# Reading a Nanobody Interface Through Successive Changes

The target is a bacterial peptidase S24/S26A/S26B/S26C domain-containing protein.

Target sequence: MGDEHAYALEISGDSMQPLYREGDIVIVSPAAMPRRGDRVVVKTRDGEVLAKELVRMTPRTVDLRSLNPEYEDRQIPAAEVLWVARIIWATQ

Starting nanobody, numbered, like the target, sequentially along the chain shown: QVQLQESGGGLVQAGGSLRLSCAASRSISNIILVNWYRQPPGMQRELVATIWQGGDTIYADSVKGRFTISRDRARNTVYLQMNSLKPEDTGVYYCNAILFIPLSLSDYEYWGQGTQVTVSS

Predicted structure:
């Protein structure tokens, strides 16, 4: 329905810590299905925003790995996920 | 605003086929994916298939090999081809389009009104 494009997101608040801090910029490519191993931004339908590594995405679940062992891995029901977008670049 | 119109539902015997259509009222460049959901009688709505703007697809296990999601860009329409239908495929089928809004995480989604599919034994 349109051409694939890259999009900039500015991180607001602390919901994506520890990977990204408020004010960081990430570039995402949301038009393609993310693959295992991609770093992704996930938006849930209740407003949570996460940045994690994608382990697996199925019609029932989105499985996410934290790169920092002090933070939990997540398995989110697919019905609670609005979108998953692959990160292609980020400020550090 | 985008309106989604589903069509192609109806009554069909088990083993039969239907093709559902989800037509968008206009071309929208920031629709990043389209889902088909279904709601069986008395049950929760469940995801059936997804097609991304880039053409990738996923399917629920219960429909793999029988259903195919596809897109006609020229007609702003997404299809769900449903073959080898079973009584358990009965339900209201909804299309759902997800828009990506670049500078906000306030995202938009659109739902069609649904089309009834009834599969008799």
């Amino acid at each position: 329905m349109g051409d694939e494009h890259a999009y900039a997101l500015e991180i607001s608040g602390d919901s994506m810590q520890p990977l990204y801090r408020e004010g960081d910029i990430v570039i995402v490519s949301p038009a393609a299905m993310p693959r295992r191993g991609d770093r992704v931004v996930v938006k849930t339908r209740d407003g949570e925003v996460l940045a994690k590594e994608l382990v697996r995405m199925t019609p029932r679940t989105v499985d996410l790995r934290s790169l920092n062992p002090e933070y939990e891995d997540r398995q989110i029901p697919a019905a609670e996920v609005l979108w998953v977008a692959r990160i292609i670049w980020a400020t550090q | 605003q985008v309106q989604l119109q589903e069509s192609g539902g109806g009554l069909v015997q088990a083993g039969g086929s239907l093709r559902l259509s989800c037509a968008a009222s206009r071309s929208i460049s920031n629709i990043i994916l389209v889902n088909w959901y279904r709601q069986p009688p008395g049950m929760q709505r469940e995801l059936v298939a997804t097609i991304w703007q880039g053409g990738d697809t996923i399917y629920a296990d219960s429909v793999k090999g029988r259903f195919t999601i596809s897109r006609d860009r020229a007609r702003n329409t997404v299809y769900l081809q449903m073959n080898s239908l079973k009584p358990e495929d009965t339900g209201v089928y909804y299309c759902n389009a997800i828009l990506f809004i670049p500078l906000s995480l306030s995202d938009y989604e659109y739902w069609g009104q649904g089309t009834q599919v009834t599969v008799s034994s």

All structures here, and all gains and losses in binding, are a computational model's predictions; none was observed in an experiment.

## 1. Trial 1: N30G, P102F, D107R, E109R

This trial makes one change in CDR1 (N30G) and three in CDR3 (P102F, D107R, E109R). The result is a large predicted loss, so the starting design remains the current lead. There, Pro102 packs against target Tyr7, Asp107 hydrogen-bonds to target Trp83 and lies against Leu82, and Glu109 forms a salt bridge with target Arg45. Asn30 only grazes Tyr7. The variant gives no trustworthy pose, so its new contacts cannot be read. One likely problem is E109R, which would set a positive charge facing Arg45.

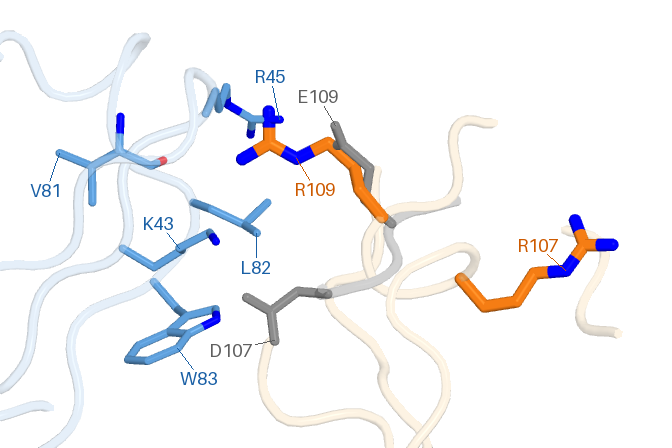
Close-up of D107R and E109R near target residues Lys43, Arg45, Val81, Leu82 and Trp83, with old side chains gray, new ones orange and the target blue; the variant is laid onto the earlier design's pose. Each close-up shows one of several predicted models, with close polar atoms joined by dashes; the text follows the consensus of the predictions, so the two can differ.

## 2. Trial 2: I28W, D56L, I58N

Here Ile28 of CDR1 becomes tryptophan, while CDR2 takes D56L and I58N. The model predicts a large loss, and the current lead stays. Ile28 has no steady contact to lose. Asp56, however, pairs with target Arg35 and hydrogen-bonds to the backbone of target Met33, and Ile58 packs on target Pro59. The variant's pose is too uncertain to interpret, but leucine carries no charge to offer Arg35, which may be part of the trouble.

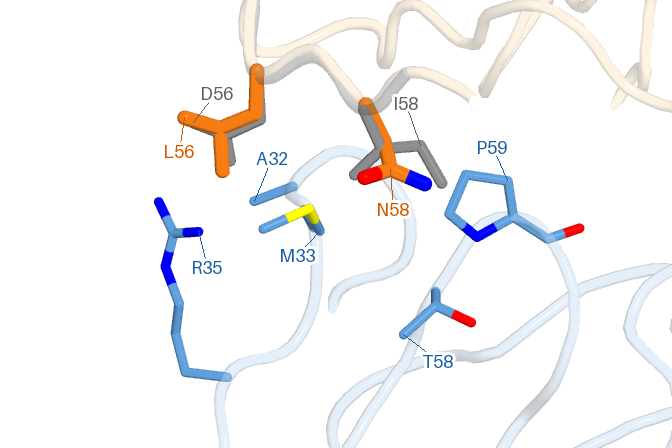
Close-up of D56L and I58N near target residues Ala32, Met33, Arg35, Thr58 and Pro59, with the variant laid onto the earlier design's pose.

## 3. Trial 3: D56G, Y59W, L105E, D107Y

Two CDR2 changes, D56G and Y59W, join two in CDR3, L105E and D107Y. Again there is a large predicted loss, and the lead is unchanged. In that lead, Leu105 packs on target Leu9 and Val49, and its backbone hydrogen-bonds to target Lys43. Asp56 and Asp107 hold the polar contacts already described, while Tyr59 makes only slight contact with Pro59. No dependable pose emerges for the variant. L105E probably hurts by placing a charge where the target offers greasy side chains.

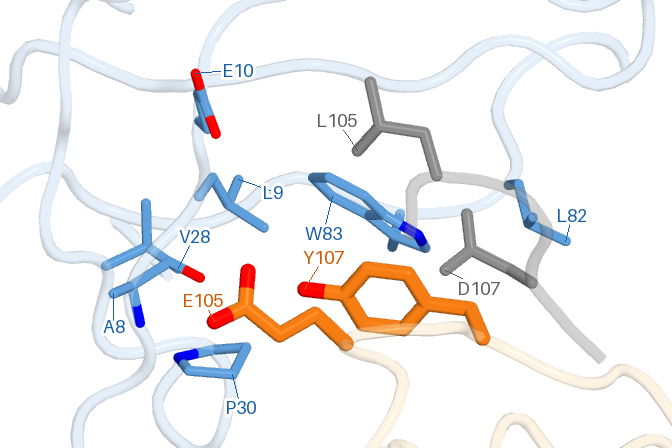
Close-up of D107Y and L105E near target residues Ala8, Leu9, Glu10, Val28, Pro30, Leu82 and Trp83, with the variant laid onto the earlier design's pose.

## 4. Trial 4: S29P, I32V, Q53A, D107I

CDR1 receives S29P and I32V, CDR2 receives Q53A, and CDR3 receives D107I. Together they bring a predicted loss, and the current lead holds. Pro29 merely brushes target His5. Val32 still packs on target Pro30 but no longer on Trp83. Ala53 keeps both the backbone pairing and the packing with target Ala31, so that change looks harmless in the contacts. Ile107 stays against Trp83 but gives up Leu82 and the hydrogen bond, which a hydrocarbon side chain cannot make.

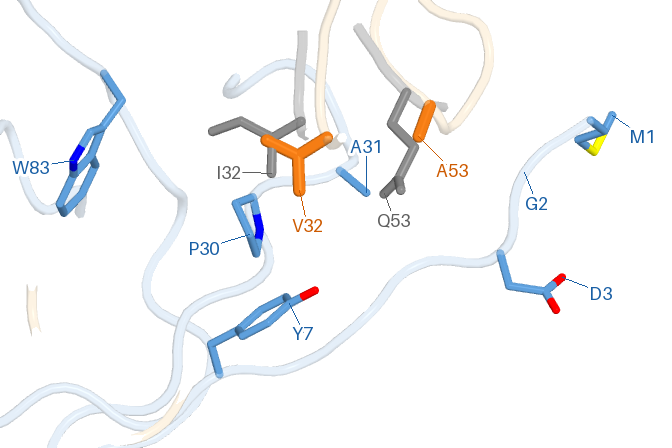
Close-up of Q53A and I32V near target residues Met1, Gly2, Asp3, Tyr7, Pro30, Ala31 and Trp83.

## 5. Trial 5: Q53G, I58M, I101V, L103R

This trial pairs Q53G and I58M in CDR2 with I101V and L103R in CDR3. It yields a predicted gain, and all four changes carry forward in the new current lead. Met58 now packs on target Met57, Thr58 and Pro59, where Ile58 reached only Pro59; methionine's longer, flexible side chain plausibly helps. Gly53 touches Ala31 only lightly and loses the backbone pairing in this model. Positions 101 and 103 make no steady contact afterwards. The gain belongs to the set, not to Met58 alone.

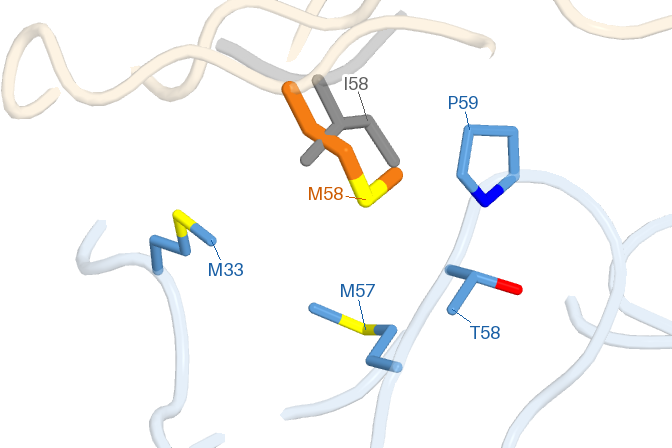
Close-up of I58M near target residues Met33, Met57, Thr58 and Pro59.

## 6. Trial 6: L105F, D107A

Both changes, L105F and D107A, lie in CDR3. Together they give another predicted gain and become part of the current lead. In the previous lead's model, neither Leu105 nor Asp107 holds a steady contact. Phe105 now packs on target Leu9, Met16, Val41, Val49 and Trp83, while its backbone hydrogen-bonds to Lys43 and Trp83. Ala107 rests on Leu82. A large aromatic side chain seems well suited to this greasy pocket, although the trial does not separate the two changes. Framework Arg71 also gains a salt bridge with target Asp3, while Ile98 loses its packing on Leu82 and Trp83.

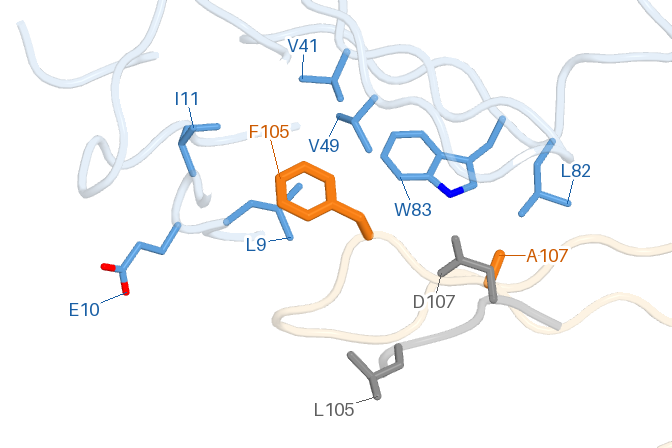
Close-up of L105F and D107A near target residues Leu9, Glu10, Ile11, Val41, Val49, Leu82 and Trp83, with the old binder laid onto the new pose.

## 7. Trial 7: G53Q, M58I, R103L

G53Q and M58I in CDR2, with R103L in CDR3, restore three of the starting residues. The predicted loss is large, and the current lead keeps Gly53, Met58 and Arg103. Of these, Met58 has the firmest contacts, packing on target Thr58 and Pro59; Gly53 and Arg103 touch the target only lightly. Since the variant has no reliable pose, the contacts cannot say which reversal matters. The shorter reach of isoleucine is one possible factor.

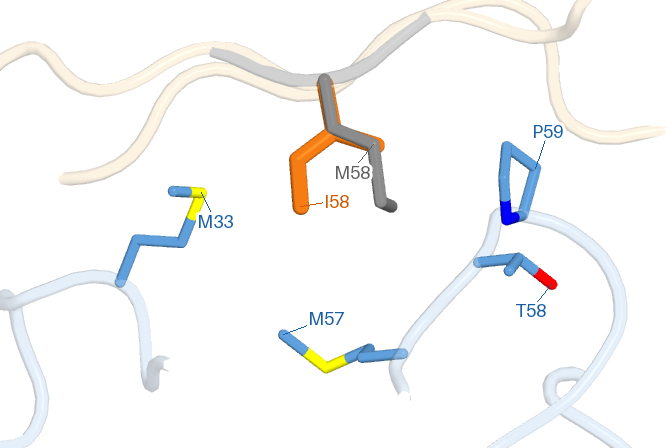
Close-up of M58I near target residues Met33, Met57, Thr58 and Pro59, with the variant laid onto the earlier design's pose.

## 8. Trial 8: L33N, I98R, S106D

L33N is in CDR1; I98R and S106D are in CDR3. This combination is a predicted gain, and the current lead now includes all three. Asn33 has no steady target contact, just like Leu33 before it. Arg98 hydrogen-bonds through its side chain to the backbone of target Leu82, but sits near the like charge of Arg45. Asp106 forms a salt bridge with target Lys43, where Ser106 made only slight contact. That pairing of opposite charges is a reasonable explanation, though not an isolated one.

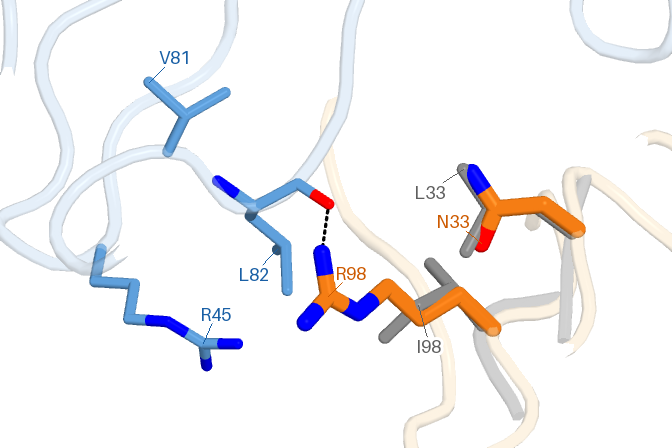
Close-up of I98R and L33N near target residues Arg45, Val81 and Leu82.

## 9. Trial 9: G53L, D56S

Both changes, G53L and D56S, are in CDR2. The outcome is a predicted loss, leaving the current lead in place. Leu53 keeps the backbone pairing with target Ala31, present in this lead's model, and adds packing on Asp3 and Ala31. Ser56 still packs on Met33 but loses the salt bridge with Arg35, since serine has no charge. That missing bridge may outweigh the added packing. The bridge from Arg71 to Asp3 disappears too.

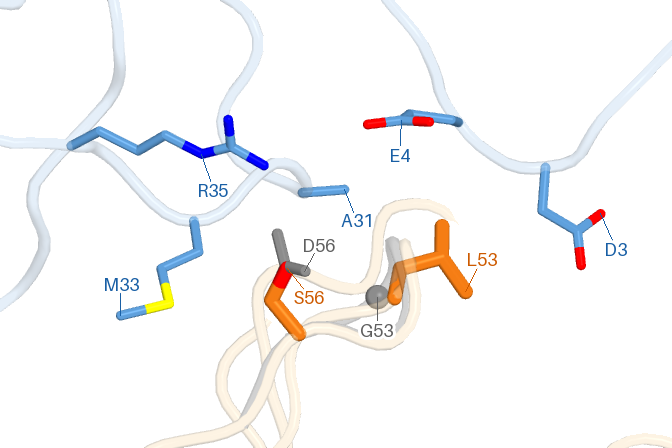
Close-up of G53L and D56S near target residues Asp3, Glu4, Ala31, Met33 and Arg35.

## 10. Trial 10: M58H, R98F, F105W

M58H alters CDR2, while R98F and F105W alter CDR3. A predicted loss follows, and the lead does not change. His58 drops the packing that Met58 has on target Thr58 and Pro59. Phe98 only skims Arg45 and Leu82. Trp105 retains Leu9, Trp83 and both backbone hydrogen bonds, but not Val41 or Val49. Swapping methionine for the more polar histidine may contribute, though three changes are mixed here.

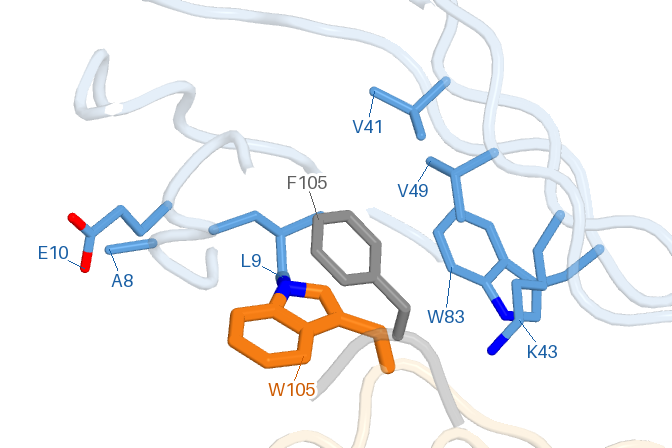
Close-up of F105W near target residues Ala8, Leu9, Glu10, Val41, Lys43, Val49 and Trp83.

## 11. Trial 11: I32L, F100Y, F105W

I32L sits in CDR1, with F100Y and F105W in CDR3. The model scores this as a predicted loss, so the current lead stands. Leu32 keeps its neighbors, Pro30 and Trp83. Trp105 preserves its main contacts and even adds Ile11, Met16 and a side-chain hydrogen bond to the backbone of Glu10. Tyr100 gains a hydrogen bond to His5 but loses packing on Leu9 and Trp83, perhaps because its hydroxyl suits that greasy site less well. Salt bridges from Arg71 and Arg73 to Asp3 also vanish. With contacts both gained and lost, they do not settle the cause.

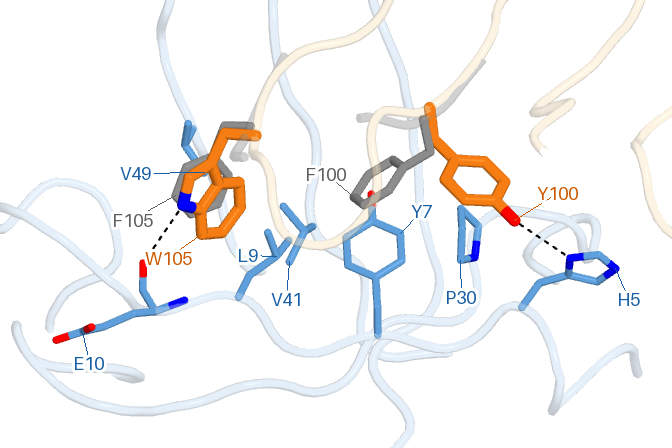
Close-up of F105W and F100Y near target residues His5, Tyr7, Leu9, Glu10, Pro30, Val41 and Val49.

## 12. Trial 12: G53A, R98I

G53A in CDR2 is combined with R98I in CDR3. The prediction shows no clear change, and the current lead is retained. Ala53 keeps the backbone pairing with target Ala31 and adds a little packing. Ile98 gives up the hydrogen bond to Leu82's backbone, but also removes a positive charge from beside Arg45. Those two effects may roughly cancel.

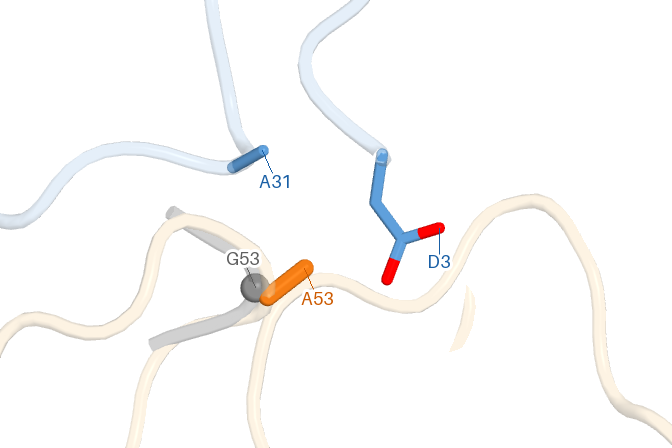
Close-up of G53A near target residues Asp3 and Ala31.

## 13. Trial 13: S29V, T57F, M58F, R98V

S29V is in CDR1, T57F and M58F are neighbors in CDR2, and R98V is in CDR3. This is a large predicted loss; the lead remains as it was. The whole pose shifts. Val29 lacks the backbone hydrogen bond that Ser29 makes to His5, and neither new phenylalanine finds a steady contact, so Met58's packing is gone. Val98 does pack on Val49 and Trp83. Two bulky rings side by side may be hard to accommodate, but the shift blurs any single cause.

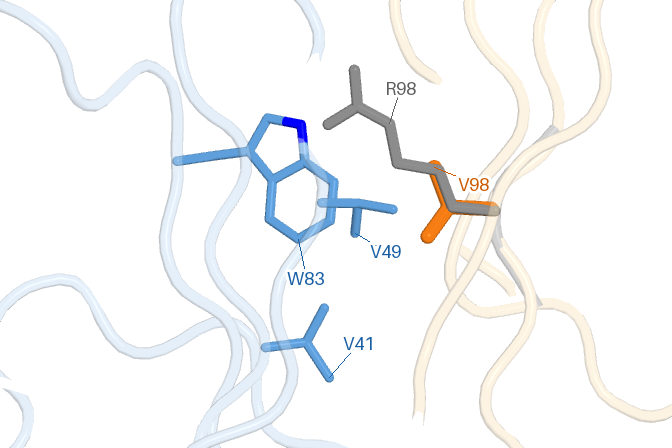
Close-up of R98V near target residues Val41, Val49 and Trp83, with the old binder laid onto the new pose.

## 14. Trial 14: V34M, G53A, R98I, F105G

The changes are V34M in CDR1, G53A in CDR2, and R98I and F105G in CDR3. They produce a large predicted loss, and none is kept. The binder adopts a different pose: Ala53 packs on Tyr7, Ile98 on Val49 and Trp83, and Met34 on nothing steady. Gly105 lies only lightly against Leu19 and Ala51. G53A and R98I together made no clear difference in Trial 12, so suspicion falls on V34M and F105G; the latter removes a large aromatic side chain.

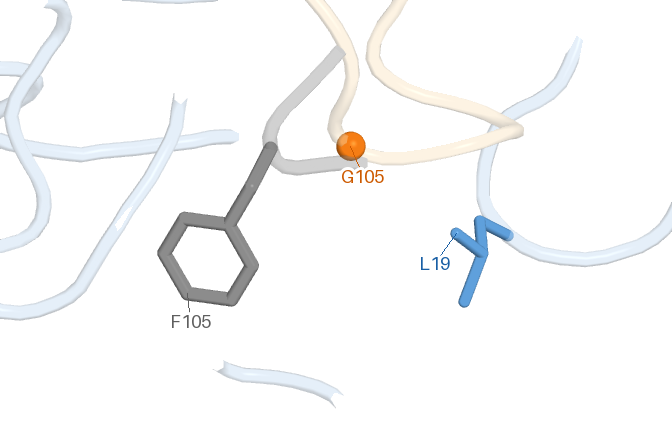
Close-up of F105G near target residue Leu19, with the old binder laid onto the new pose.

## 15. Trial 15: S29P, I31V, R98I

S29P and I31V change CDR1, and R98I changes CDR3. No clear predicted change results, and the current lead is kept. Pro29 loses the backbone hydrogen bond to His5, while Val31 gains packing on target Met1 and Gly2. Ile98 again makes only slight contact with Leu82 and Trp83. The salt bridges from Arg71 and Arg73 to Asp3 are absent, yet the prediction holds steady, which suggests that they are not essential in the model.

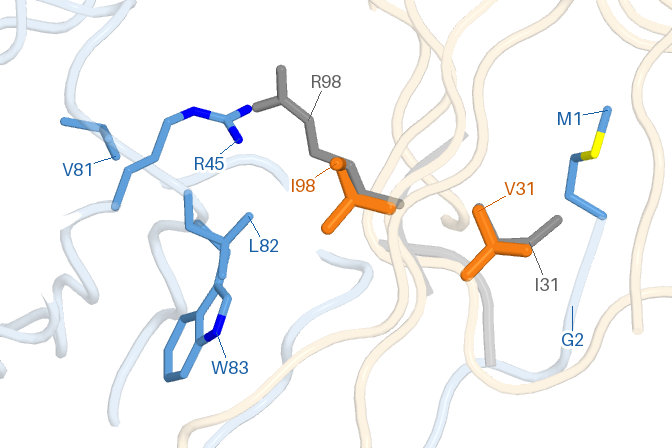
Close-up of R98I and I31V near target residues Met1, Gly2, Arg45, Val81, Leu82 and Trp83.

## 16. Trial 16: I28L, R98I, F105G

I28L in CDR1 accompanies R98I and F105G in CDR3. The predicted loss is large, and the lead survives intact. Ile28 has no steady contact, and R98I was tolerated in two earlier combinations. Phe105, by contrast, packs on Leu9, Val41, Val49 and Trp83. No believable pose is available for the variant, but glycine has no side chain to fill that space, making F105G the likelier culprit.

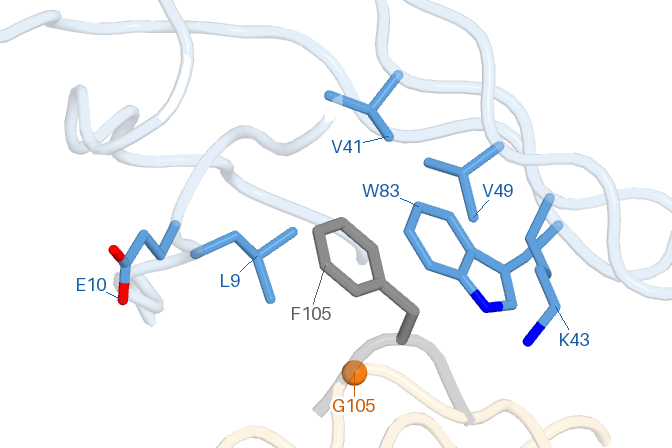
Close-up of F105G near target residues Leu9, Glu10, Val41, Lys43, Val49 and Trp83, with the variant laid onto the earlier design's pose.

## 17. Trial 17: I31M, D56I, M58Y, D106E

I31M is in CDR1, D56I and M58Y are in CDR2, and D106E is in CDR3. A large loss is predicted, with no change to the current lead. Met31 touches Ala31 as lightly as Ile31 did, and Glu106 keeps the salt bridge with Lys43. Ile56 retains Met33 but, being uncharged, cannot pair with Arg35. Tyr58 makes no steady contact. The pose also shifts, costing Trp52 its packing on Ala31, so the blame remains shared.

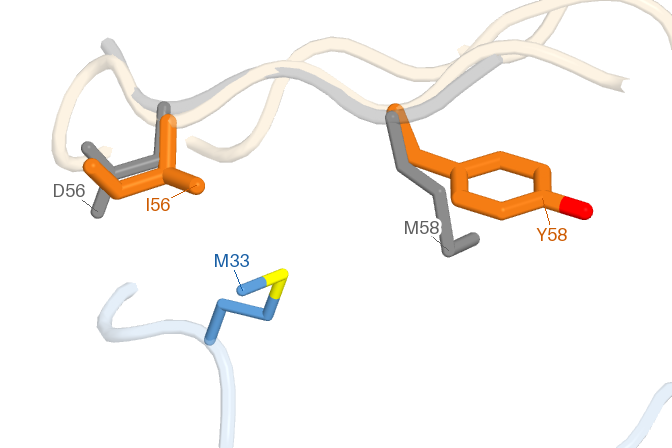
Close-up of M58Y and D56I near target residue Met33, with the old binder laid onto the new pose.

## 18. Trial 18: G53E, D56T

CDR2 takes both changes, G53E and D56T. They bring a predicted loss, and the current lead persists. Glu53 keeps the backbone pairing with Ala31 and packs on His5 and Ala31. Thr56 hydrogen-bonds to Met33's backbone but loses the salt bridge with Arg35. As with Ser56, a neutral side chain seems a poor substitute for aspartate. Arg71, Arg73 and Arg98 also lose their polar contacts.

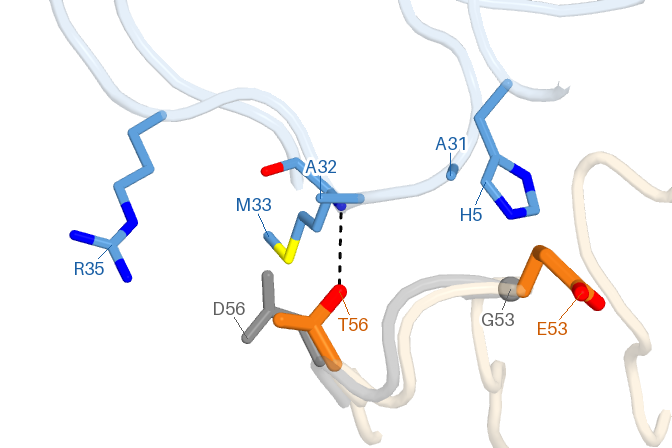
Close-up of G53E and D56T near target residues His5, Ala31, Ala32, Met33 and Arg35.

## 19. Trial 19: T57S, Y59G, F105L, E109K

T57S and Y59G fall in CDR2, F105L and E109K in CDR3. The set gives a large predicted loss, and the current lead is not replaced. Ser57 behaves like Thr57, and Gly59 loses a slight contact with Pro59. Leu105 keeps both backbone hydrogen bonds but packs only on Leu9. Lys109 has no steady contact: its positive charge cannot pair with Arg45 as Glu109 does. Met58 also loses its packing, so several weaknesses coincide.

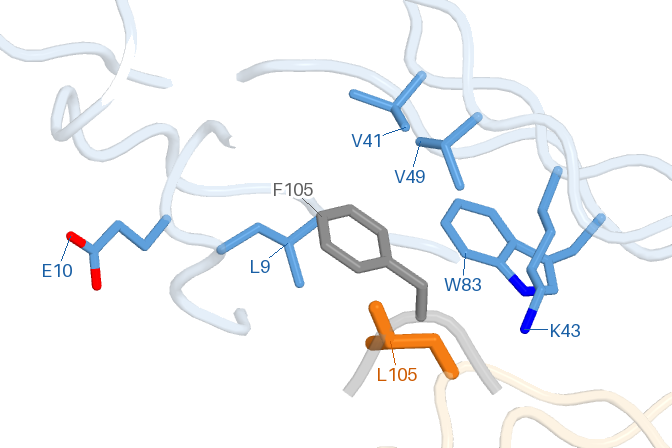
Close-up of F105L near target residues Leu9, Glu10, Val41, Lys43, Val49 and Trp83.

## The overall best design

The overall best is the design reached in Trial 8, a large predicted gain over the start. It carries L33N, Q53G, I58M, I98R, I101V, L103R, L105F, S106D and D107A.

Final nanobody sequence: QVQLQESGGGLVQAGGSLRLSCAASRSISNIINVNWYRQPPGMQRELVATIWGGGDTMYADSVKGRFTISRDRARNTVYLQMNSLKPEDTGVYYCNARLFVPRSFDAYEYWGQGTQVTVSS

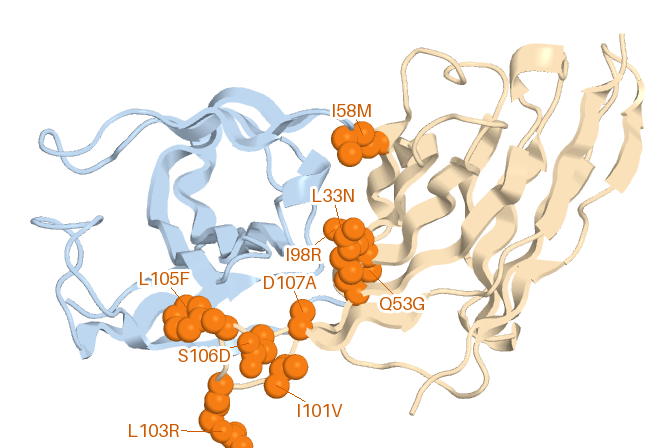
The whole final complex, with the target pale blue, the binder pale orange and the side chains that differ from the start shown as orange spheres.

## What this target wants from a binder

The predictions favor a greasy center ringed by matched charges. At position 105, phenylalanine fits best among the residues tried, packing on Leu9, Val41, Val49 and Trp83. Glycine, leucine and glutamate all appear in sets with large losses, and tryptophan in sets with plain ones. Phe100, Ile32 and Trp52 supply more nonpolar surface and are best left alone.

At position 58, methionine is favored over isoleucine; histidine, phenylalanine and tyrosine all lose its packing. Around the edge, keep acids opposite the target's basic residues: Asp56 for Arg35, Asp106 for Lys43 and Glu109 for Arg45. Every replacement of Asp56 or Glu109 accompanies a predicted loss, though never as the only change.

Position 53 needs little side chain: glycine works, and alanine is tolerated in one pairing. Position 98 is forgiving, since isoleucine twice leaves the prediction about level. Avoid placing positive charge at 109, emptying position 105 or neutralizing position 56. Because nearly all these lessons come from combined changes, testing them one at a time is the natural next step.